User: The target is the bacterial ribonuclease VapC: MPLFDTDVLIDILRGKAGAKEAVLKYSGMENLISVITYGEILFGMREHEDEKTLMFLNAFKTVGVEKETAEIALDIKRRSKGHSLELYDCLIAAIAIKRNIPLITRNKKHYPDKRVRVITPEY
The starting minibinder is: SGTRVVELDGYRLEVIPLILPDENPADPNEVLVMITIDARRLGSDVSHRYAFVNEVPISEVADLSDVDRSPLLREKVAEAIEKARAADNQ

A model of the two together, with the target as the first chain:
Amino acid sequence: MPLFDTDVLIDILRGKAGAKEAVLKYSGMENLISVITYGEILFGMREHEDEKTLMFLNAFKTVGVEKETAEIALDIKRRSKGHSLELYDCLIAAIAIKRNIPLITRNKKHYPDKRVRVITPEY
Amino acid sequence: SGTRVVELDGYRLEVIPLILPDENPADPNEVLVMITIDARRLGSDVSHRYAFVNEVPISEVADLSDVDRSPLLREKVAEAIEKARAADNQ
């Protein structure tokens, strides 16, 4: 079961053709998002979008951040010297590592730690 | 579209079809539909959530409001029960 990053979910919500192929590929699975992705999409949605966006997000299982997740995120940041990594990207990467699952994202450069198995959909 | 609740084969299922936007459909007479199914064995507090994604003829979209009228929804309900039973028996 994959972990979907925020950028891919936004592209699906916007109807981008290549992005739909990423969700078609994982049809019938339990698909994950982090609580960070959930929050980013909620804070970015317009009021008239609430019902449809929430119905879409409900198709995914939301994974929280634990203390151990934050400790792994710090390790990712320290191992990635020479990259300007944001806290949220390190936390998402930490979830993927802890659960040993692939991360579906188009922002591969945000995830330089090779312990993160990044799958980049082409579109 | 609203939530549909089905009890079948010892499971309670909540079925939510959602039309997704598609800026470049392969067939203009089809829409992209995400079918969310939350499946729970009766008497259990463990649920399983599946997202099925299908291209659906526009003529069939109205039938998605009712599991009994939609062969597609019946198919995905059966698939969700099989997956949930396998997961529950592990």
């Amino acid at each position: 079961m994959p972990l979907f990053d925020t950028d891919v979910l936004i592209d699906i919500l916007r109807g981008k053709a290549g992005a739909k192929e990423a969700v078609l590929k994982y049809s019938g699975m339990e698909n994950l998002i982090s609580v960070i992705t959930y929050g980013e999409i909620l804070f970015g949605m317009r009021e008239h979008e609430d019902e449809k966006t929430l119905m879409f997000l409900n198709a995914f299982k939301t994974v929280g951040v634990e203390k151990e997740t934050a400790e792994i995120a710090l390790d990712i940041k320290r191992r990635s010297k020479g990259h300007s990594l944001e806290l949220y990207d390190c936390l998402i990467a930490a979830i993927a590592i802890k659960r040993n699952i692939p991360l579906i994202t188009r922002n591969k450069k945000h995830y330089p730690d090779k312990r993160v198995r990044v799958i980049t959909p082409e579109y | 579209s609203g939530t549909r609740v089905v009890e079948l084969d010892g499971y309670r299922l909540e079925v939510i079809p959602l039309i997704l936007p598609d800026e470049n459909p392969a067939d203009p007479n089809e829409v992209l539909v995400m079918i969310t199914i939350d499946a729970r064995r009766l008497g259990s507090d463990v649920s399983h959530r599946y997202a099925f994604v299908n291209e659906v003829p526009i003529s069939e979209v109205a039938d998605l409001s009712d599991v009994d009228r939609s062969p597609l929804l019946r198919e995905k309900v059966a698939e969700a029960i099989e997956k949930a039973r396998a997961a529950d028996n592990q």

Expert: All structures and binding changes discussed here are computational predictions, not experimental observations.

User: The first round changes the binder by Pro21Leu + Asn24Arg + Met34His + Tyr50Arg. What happens?

Expert: Loop residue Pro21 rests on the target's Leu13, Arg14 and Gly15, and Asn24 grazes its Ala17 and Lys20. On the strands, Met34 packs against target Phe56 and Ala59, and Tyr50 against target Glu30. Predicted binding is far weaker, with no reliable pose, so the start remains the working design. Polar histidine may suit that hydrophobic patch poorly.

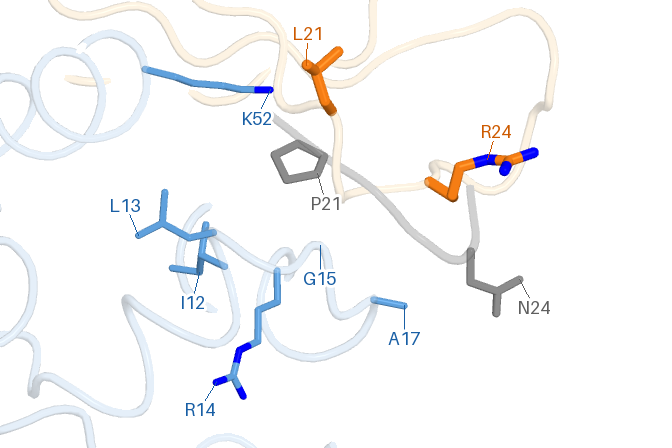
Pro21Leu and Asn24Arg overlaid on the earlier pose near target Leu13, Arg14 and Gly15, with old side chains gray, new ones orange and target residues blue. In every panel, a dashed line is a polar contact in that particular model; only those that persist from model to model count as bonds in the text.

User: What about Pro21Gln + Asp22Glu + Arg49His + Ala51Phe?

Expert: Besides Pro21, this replaces Asp22, salt-bridged to target Lys20, and Arg49, hydrogen-bonded to target Glu30 and Asn58. Ala51 pairs its backbone with target Gly28. The variant is much less likely to bind, by the model, and is dropped. Histidine may lack arginine's reach.

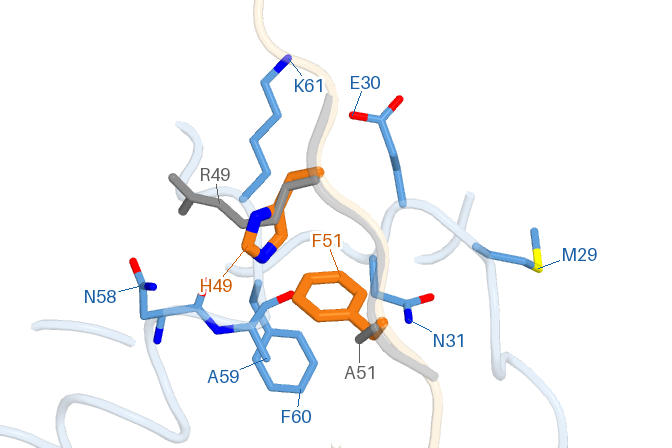
Ala51Phe and Arg49His overlaid near target Glu30, Asn58 and Phe60.

User: And Thr36Met + Arg49Lys + Tyr50Val?

Expert: Thr36 and Arg49 touch target Ala59, and Tyr50 lies against target Glu30. The set is predicted to be strongly deleterious, leaving no trustworthy placement. Lysine keeps the charge but may not reproduce arginine's hydrogen bonding.

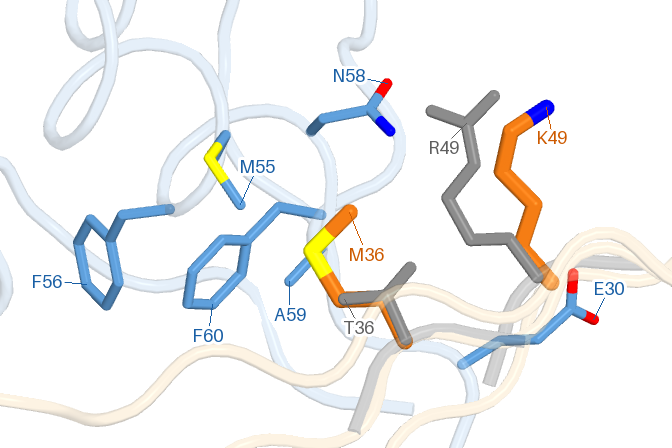
Arg49Lys and Thr36Met overlaid near target Asn58 and Ala59.

User: How does Pro21Asp + Glu23Asp + Tyr50Phe + Ala51Ile fare?

Expert: Pro21 and Glu23 both meet target Gly15, Glu23 through a backbone hydrogen bond, while Tyr50 and Ala51 meet target Glu30 and Gly28. This is expected to be a far weaker binder and is set aside. Losing proline's rigidity could loosen the loop.

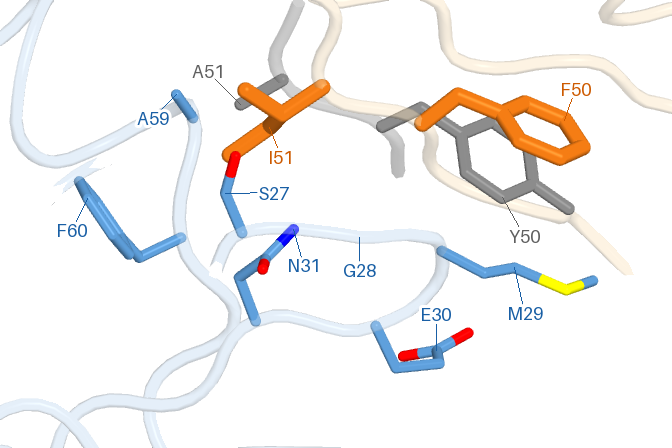
Ala51Ile and Tyr50Phe beside target Gly28, Met29 and Glu30.

User: What does Ala51Met + Glu55Leu + Lys83Arg do?

Expert: Ala51 offers only its backbone bond to target Gly28, Glu55 forms a salt bridge with target Lys20, and helix residue Lys83 brushes target Gly28. Predicted binding is stronger, and this becomes the working design.

Met51 keeps that backbone bond, adds another to target Met29, and packs against the target's Val23, Ala59 and Phe60. Arg83 hydrogen-bonds to the backbone of target Gly28, while Leu55 makes no lasting contact. Flexible methionine plausibly fills hydrophobic space that alanine leaves empty, though its share of the gain is not isolated.

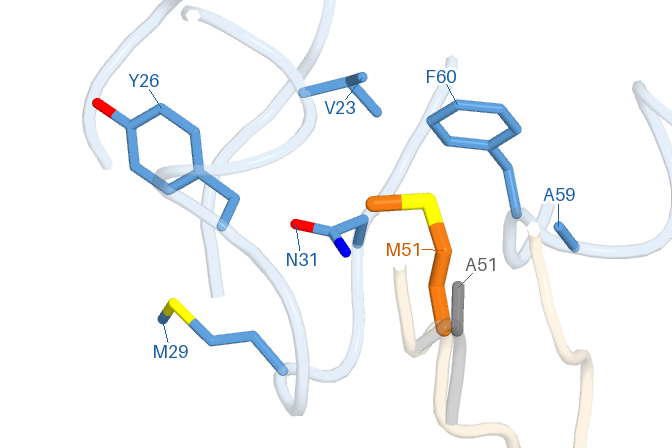
Ala51Met among target Val23, Ala59 and Phe60.

User: From there, what about Pro17Phe + Leu32Arg + Arg49Asn + Met51Trp?

Expert: Pro17 skims target Met55, Leu32 leans on target Lys20, Arg49 bonds to target Asn58, and Met51 has the contacts just described. The predicted effect is sharply negative, with no settled pose, so the working design stands. Tryptophan may be too bulky, and Arg32 could repel the target lysine.

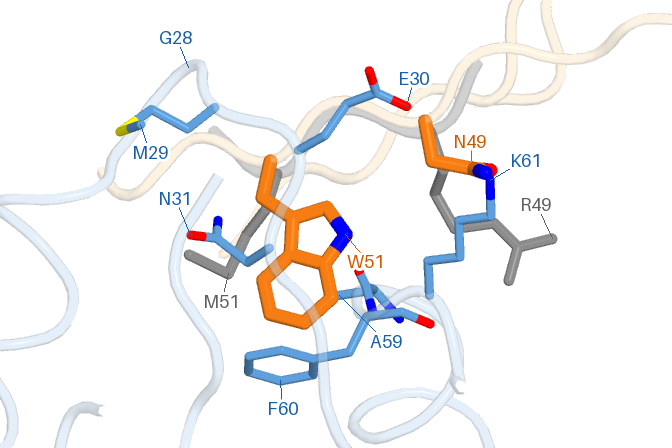
Met51Trp and Arg49Asn overlaid near target Met29, Glu30 and Phe60.

User: And Pro21Phe + Asn24Asp + Phe52Ile?

Expert: Pro21 covers target Leu13 to Gly15, Asn24 grazes target Lys20, and Phe52 lies on target Gly28. By the model, this variant is far less likely to bind, and it is discarded. Proline's shape may matter more than hydrophobic bulk.

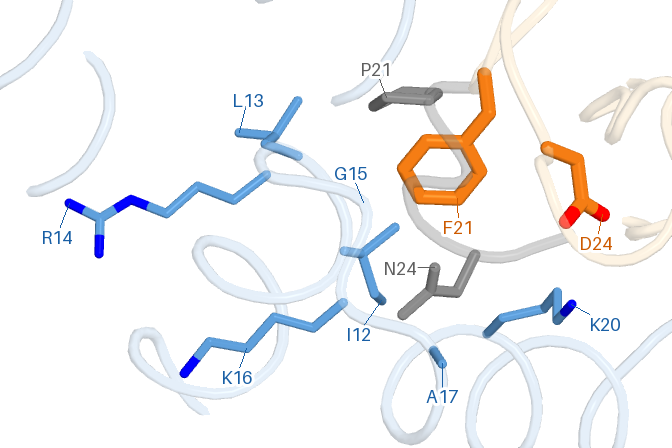
Pro21Phe and Asn24Asp overlaid near target Arg14, Gly15 and Lys20.

User: What comes of Pro17Trp + Ala26Asp + Asp88Pro?

Expert: Pro17 and Ala26 only brush target Met55 and Lys20, respectively, and Asp88 has no steady partner on the target. Predicted binding is much weaker, so none is kept. Contacts don't explain this, though exchanging residues for or from proline could disturb the binder's fold.

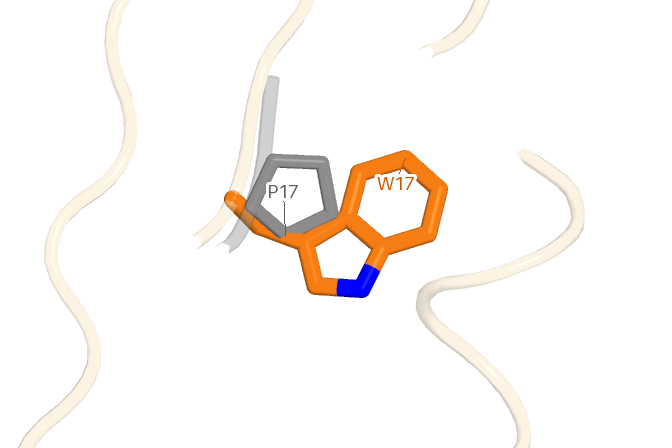
Pro17Trp, with no target residue close enough to draw.

User: How about Pro21Leu + Leu32Tyr + His48Tyr + Asn54Val?

Expert: Pro21 sits against target Leu13 to Gly15 and Leu32 against target Lys20, while His48 and Asn54 lightly touch target Glu30 and Leu24. The combination is predicted to be highly deleterious and is dropped. Without a dependable pose, the repeated loss of Pro21 is only a suspect.

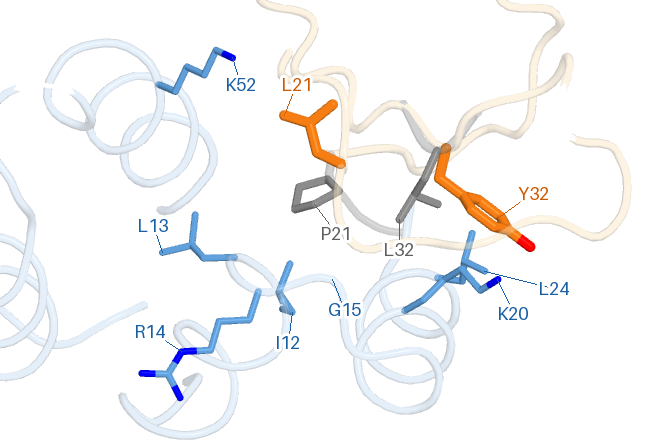
Pro21Leu and Leu32Tyr overlaid near target Leu13, Lys20 and Leu24.

User: And Leu20Phe + Leu32Ile + Met34Arg?

Expert: Leu20 and Met34 both pack against target Phe56, and Leu32 against target Lys20. The variant is expected to be a much weaker binder and goes no further. Arginine would bring charge into a nonpolar contact, which is probably costly.

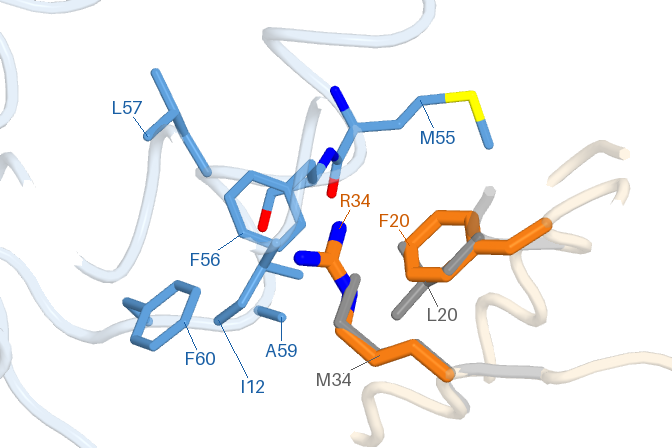
Met34Arg and Leu20Phe overlaid near target Phe56 and Ala59.

User: What does Glu23Leu + Met34Val + Arg83Leu give?

Expert: Glu23 bonds to target Gly15, Met34 spans target Phe56 and Ala59, and Arg83 bonds to target Gly28. The predicted effect is strongly negative, so all three stay as they are. Leucine cannot make arginine's side-chain hydrogen bond, and valine may be too short.

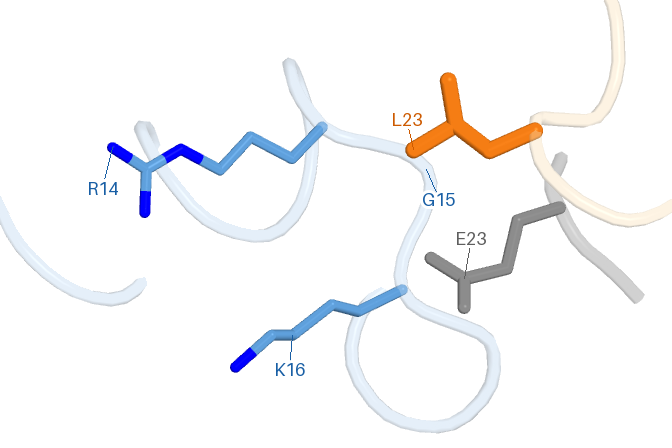
Glu23Leu overlaid near target Arg14, Gly15 and Lys16.

User: What about Leu20Val + Glu23Ser + Met51Trp + Phe52Thr?

Expert: In that order, the old residues contact the target's Phe56, Gly15, Val23/Ala59/Phe60 patch and Gly28. Predicted binding falls steeply, with no convincing arrangement, and the variant is discarded. Tryptophan's size may again be a problem.

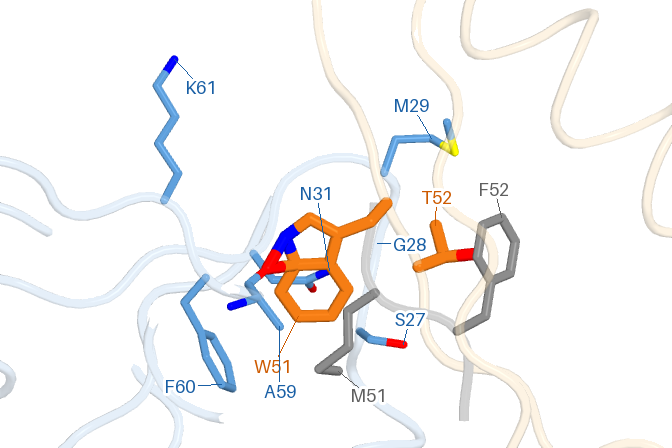
Met51Trp and Phe52Thr beside target Gly28, Ala59 and Phe60.

User: And Pro17Lys + Leu18Ser + Glu23Asp?

Expert: Pro17 grazes target Met55, its strand neighbor Leu18 packs against target Met55 and Phe56, and Glu23 touches target Gly15 and Lys16. The model makes this variant much less likely to bind, so the working design holds. Small, polar serine probably gives up hydrophobic packing.

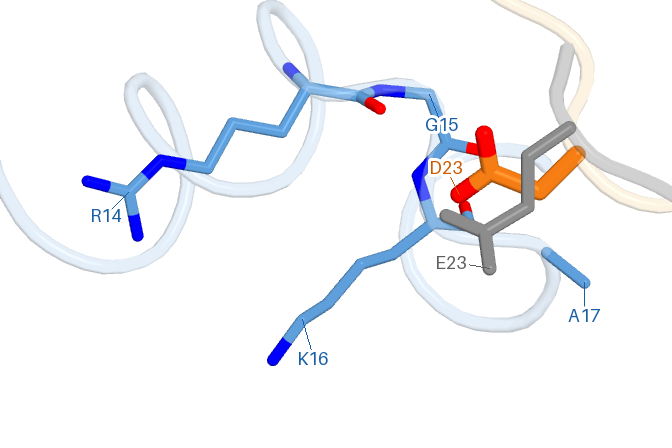
Glu23Asp overlaid near target Gly15 and Lys16.

User: How does Leu18Phe + Pro21Glu + Asp22Tyr + His48Ile do?

Expert: Leu18 meets target Met55 and Phe56, Pro21 meets target Leu13 to Gly15, Asp22 pairs with target Lys20, and His48 skims target Glu30. These substitutions are predicted to be severely deleterious and are not kept. Tyrosine cannot form the salt bridge, which may contribute.

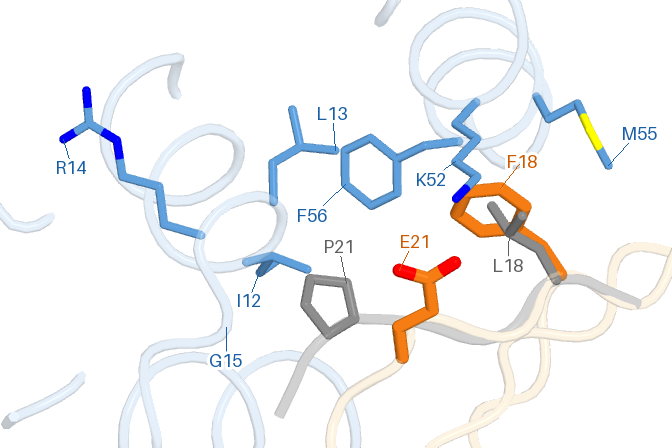
Pro21Glu and Leu18Phe overlaid near target Arg14, Met55 and Phe56.

User: What about Asn24Asp + Asp38Glu + Phe52Leu + Ser65Leu?

Expert: Asn24 grazes target Lys20 and Phe52 lies on target Gly28, while Asp38 and Ser65 have no steady target contact. The predicted effect is positive, making this the working design.

Asp24 only brushes target Ala17 and Lys20, and the other three make no lasting contact. Elsewhere, binder Glu23, Tyr50 and Met51 gain packing on target Arg14, Met29 and Asn31, respectively. Arg49 loses its backbone bond to target Glu30 and its contact with Ala59, and Met51 loses its bond to target Gly28. The benefit may come from a small reseating of the binder, since the new side chains' contacts don't explain it.

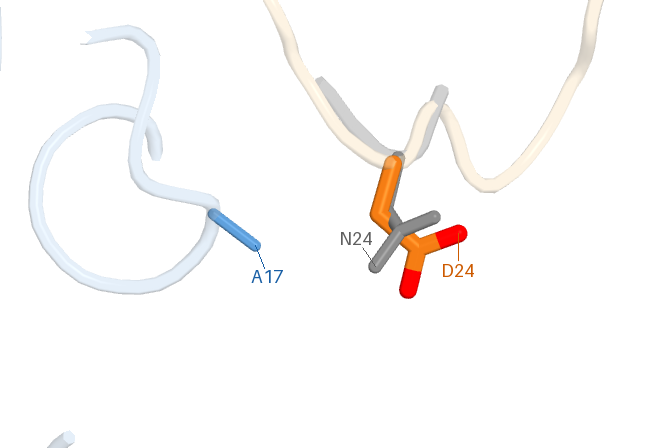
Asn24Asp beside target Ala17.

User: From that design, what does Glu23Asp + Leu32Ala + Val53Ser + Arg83Met do?

Expert: Glu23 lies on target Arg14 and Gly15, Leu32 on target Lys20 and Leu24, and Val53 on target Val23. Arg83 now forms a salt bridge with target Glu30. A far weaker binder is expected, and the variant is dropped. Trimming two hydrophobic side chains and removing that charge probably costs several contacts at once.

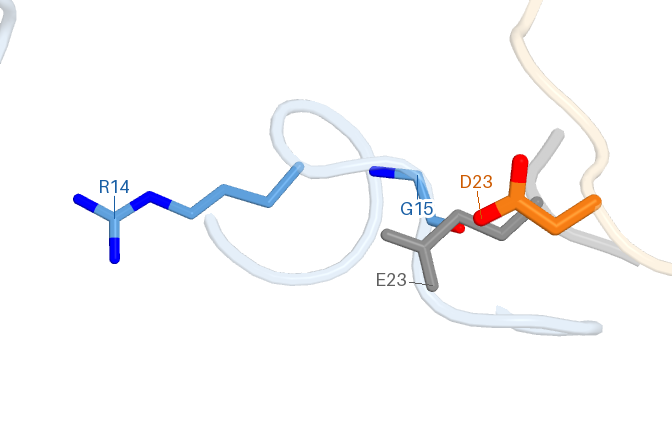
Glu23Asp beside target Arg14 and Gly15.

User: And Leu18Val + Glu23Leu + Met51Leu + Ala80Phe?

Expert: Leu18 touches target Met55 and Phe56, Glu23 target Arg14 and Gly15, and Met51 target Asn31, Ala59 and Phe60. Ala80 brushes target Met29. Predicted binding is far weaker, with no credible pose, so nothing carries forward. Branched leucine may fit less well than slender methionine.

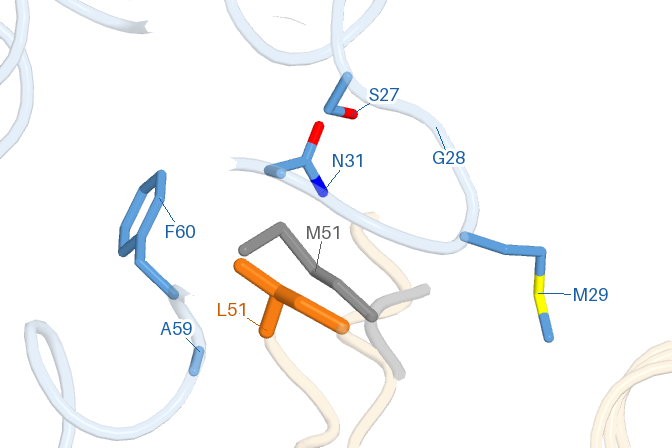
Met51Leu overlaid near target Asn31, Ala59 and Phe60.

User: What about Leu18His + Tyr50Glu + Lys76Glu?

Expert: Leu18 packs against target Met55 and Phe56, Tyr50 against target Met29 and Glu30, and helix residue Lys76 against target Met29. The predicted effect is heavily negative, and the working design is unchanged. Two added negative charges near target Glu30 could be repulsive.

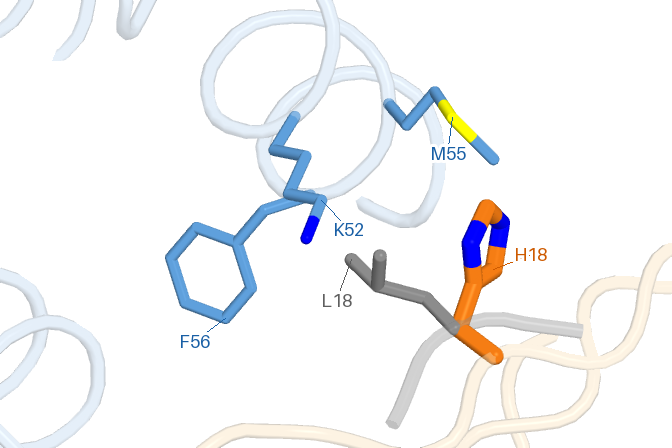
Leu18His overlaid near target Lys52, Met55 and Phe56.

User: Which design is best overall?

Expert: The one carrying Asn24Asp + Asp38Glu + Ala51Met + Phe52Leu + Glu55Leu + Ser65Leu + Lys83Arg. It has a confidently modelled interface and is expected to be a much stronger binder than the start.

Its sequence is: SGTRVVELDGYRLEVIPLILPDEDPADPNEVLVMITIEARRLGSDVSHRYMLVNLVPISEVADLLDVDRSPLLREKVAEAIERARAADNQ

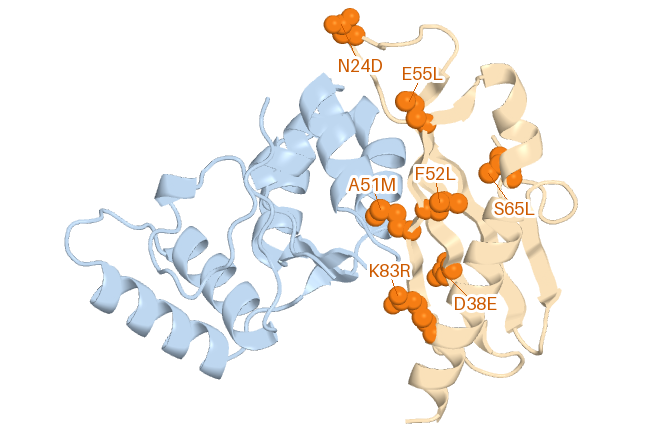
The final complex, with the target pale blue, the binder pale orange and side chains differing from the start as orange spheres.

User: What does this target want from a binder?

Expert: The predictions favor hydrophobic side chains over the target's Met55, Phe56, Ala59 and Phe60, supplied by binder Leu18, Leu20, Met34 and a flexible Met51, whose backbone also pairs with target Met29. Binder Leu32 and Val53 extend this packing to target Leu24 and Val23.

Around that core, they favor a rigid Pro21 and a long Glu23 against target Arg14 and Gly15, an acidic Asp22 facing target Lys20, and Arg49 hydrogen-bonding to target Asn58. Binder Tyr50 and a positively charged Arg83 meet target Met29 and Glu30.

They argue against replacing Pro21, putting polar or charged groups in the hydrophobic patch, placing aromatic or branched residues at binder position 51, and adding acids near target Glu30. Because every round combines substitutions, each single-position preference remains an inference.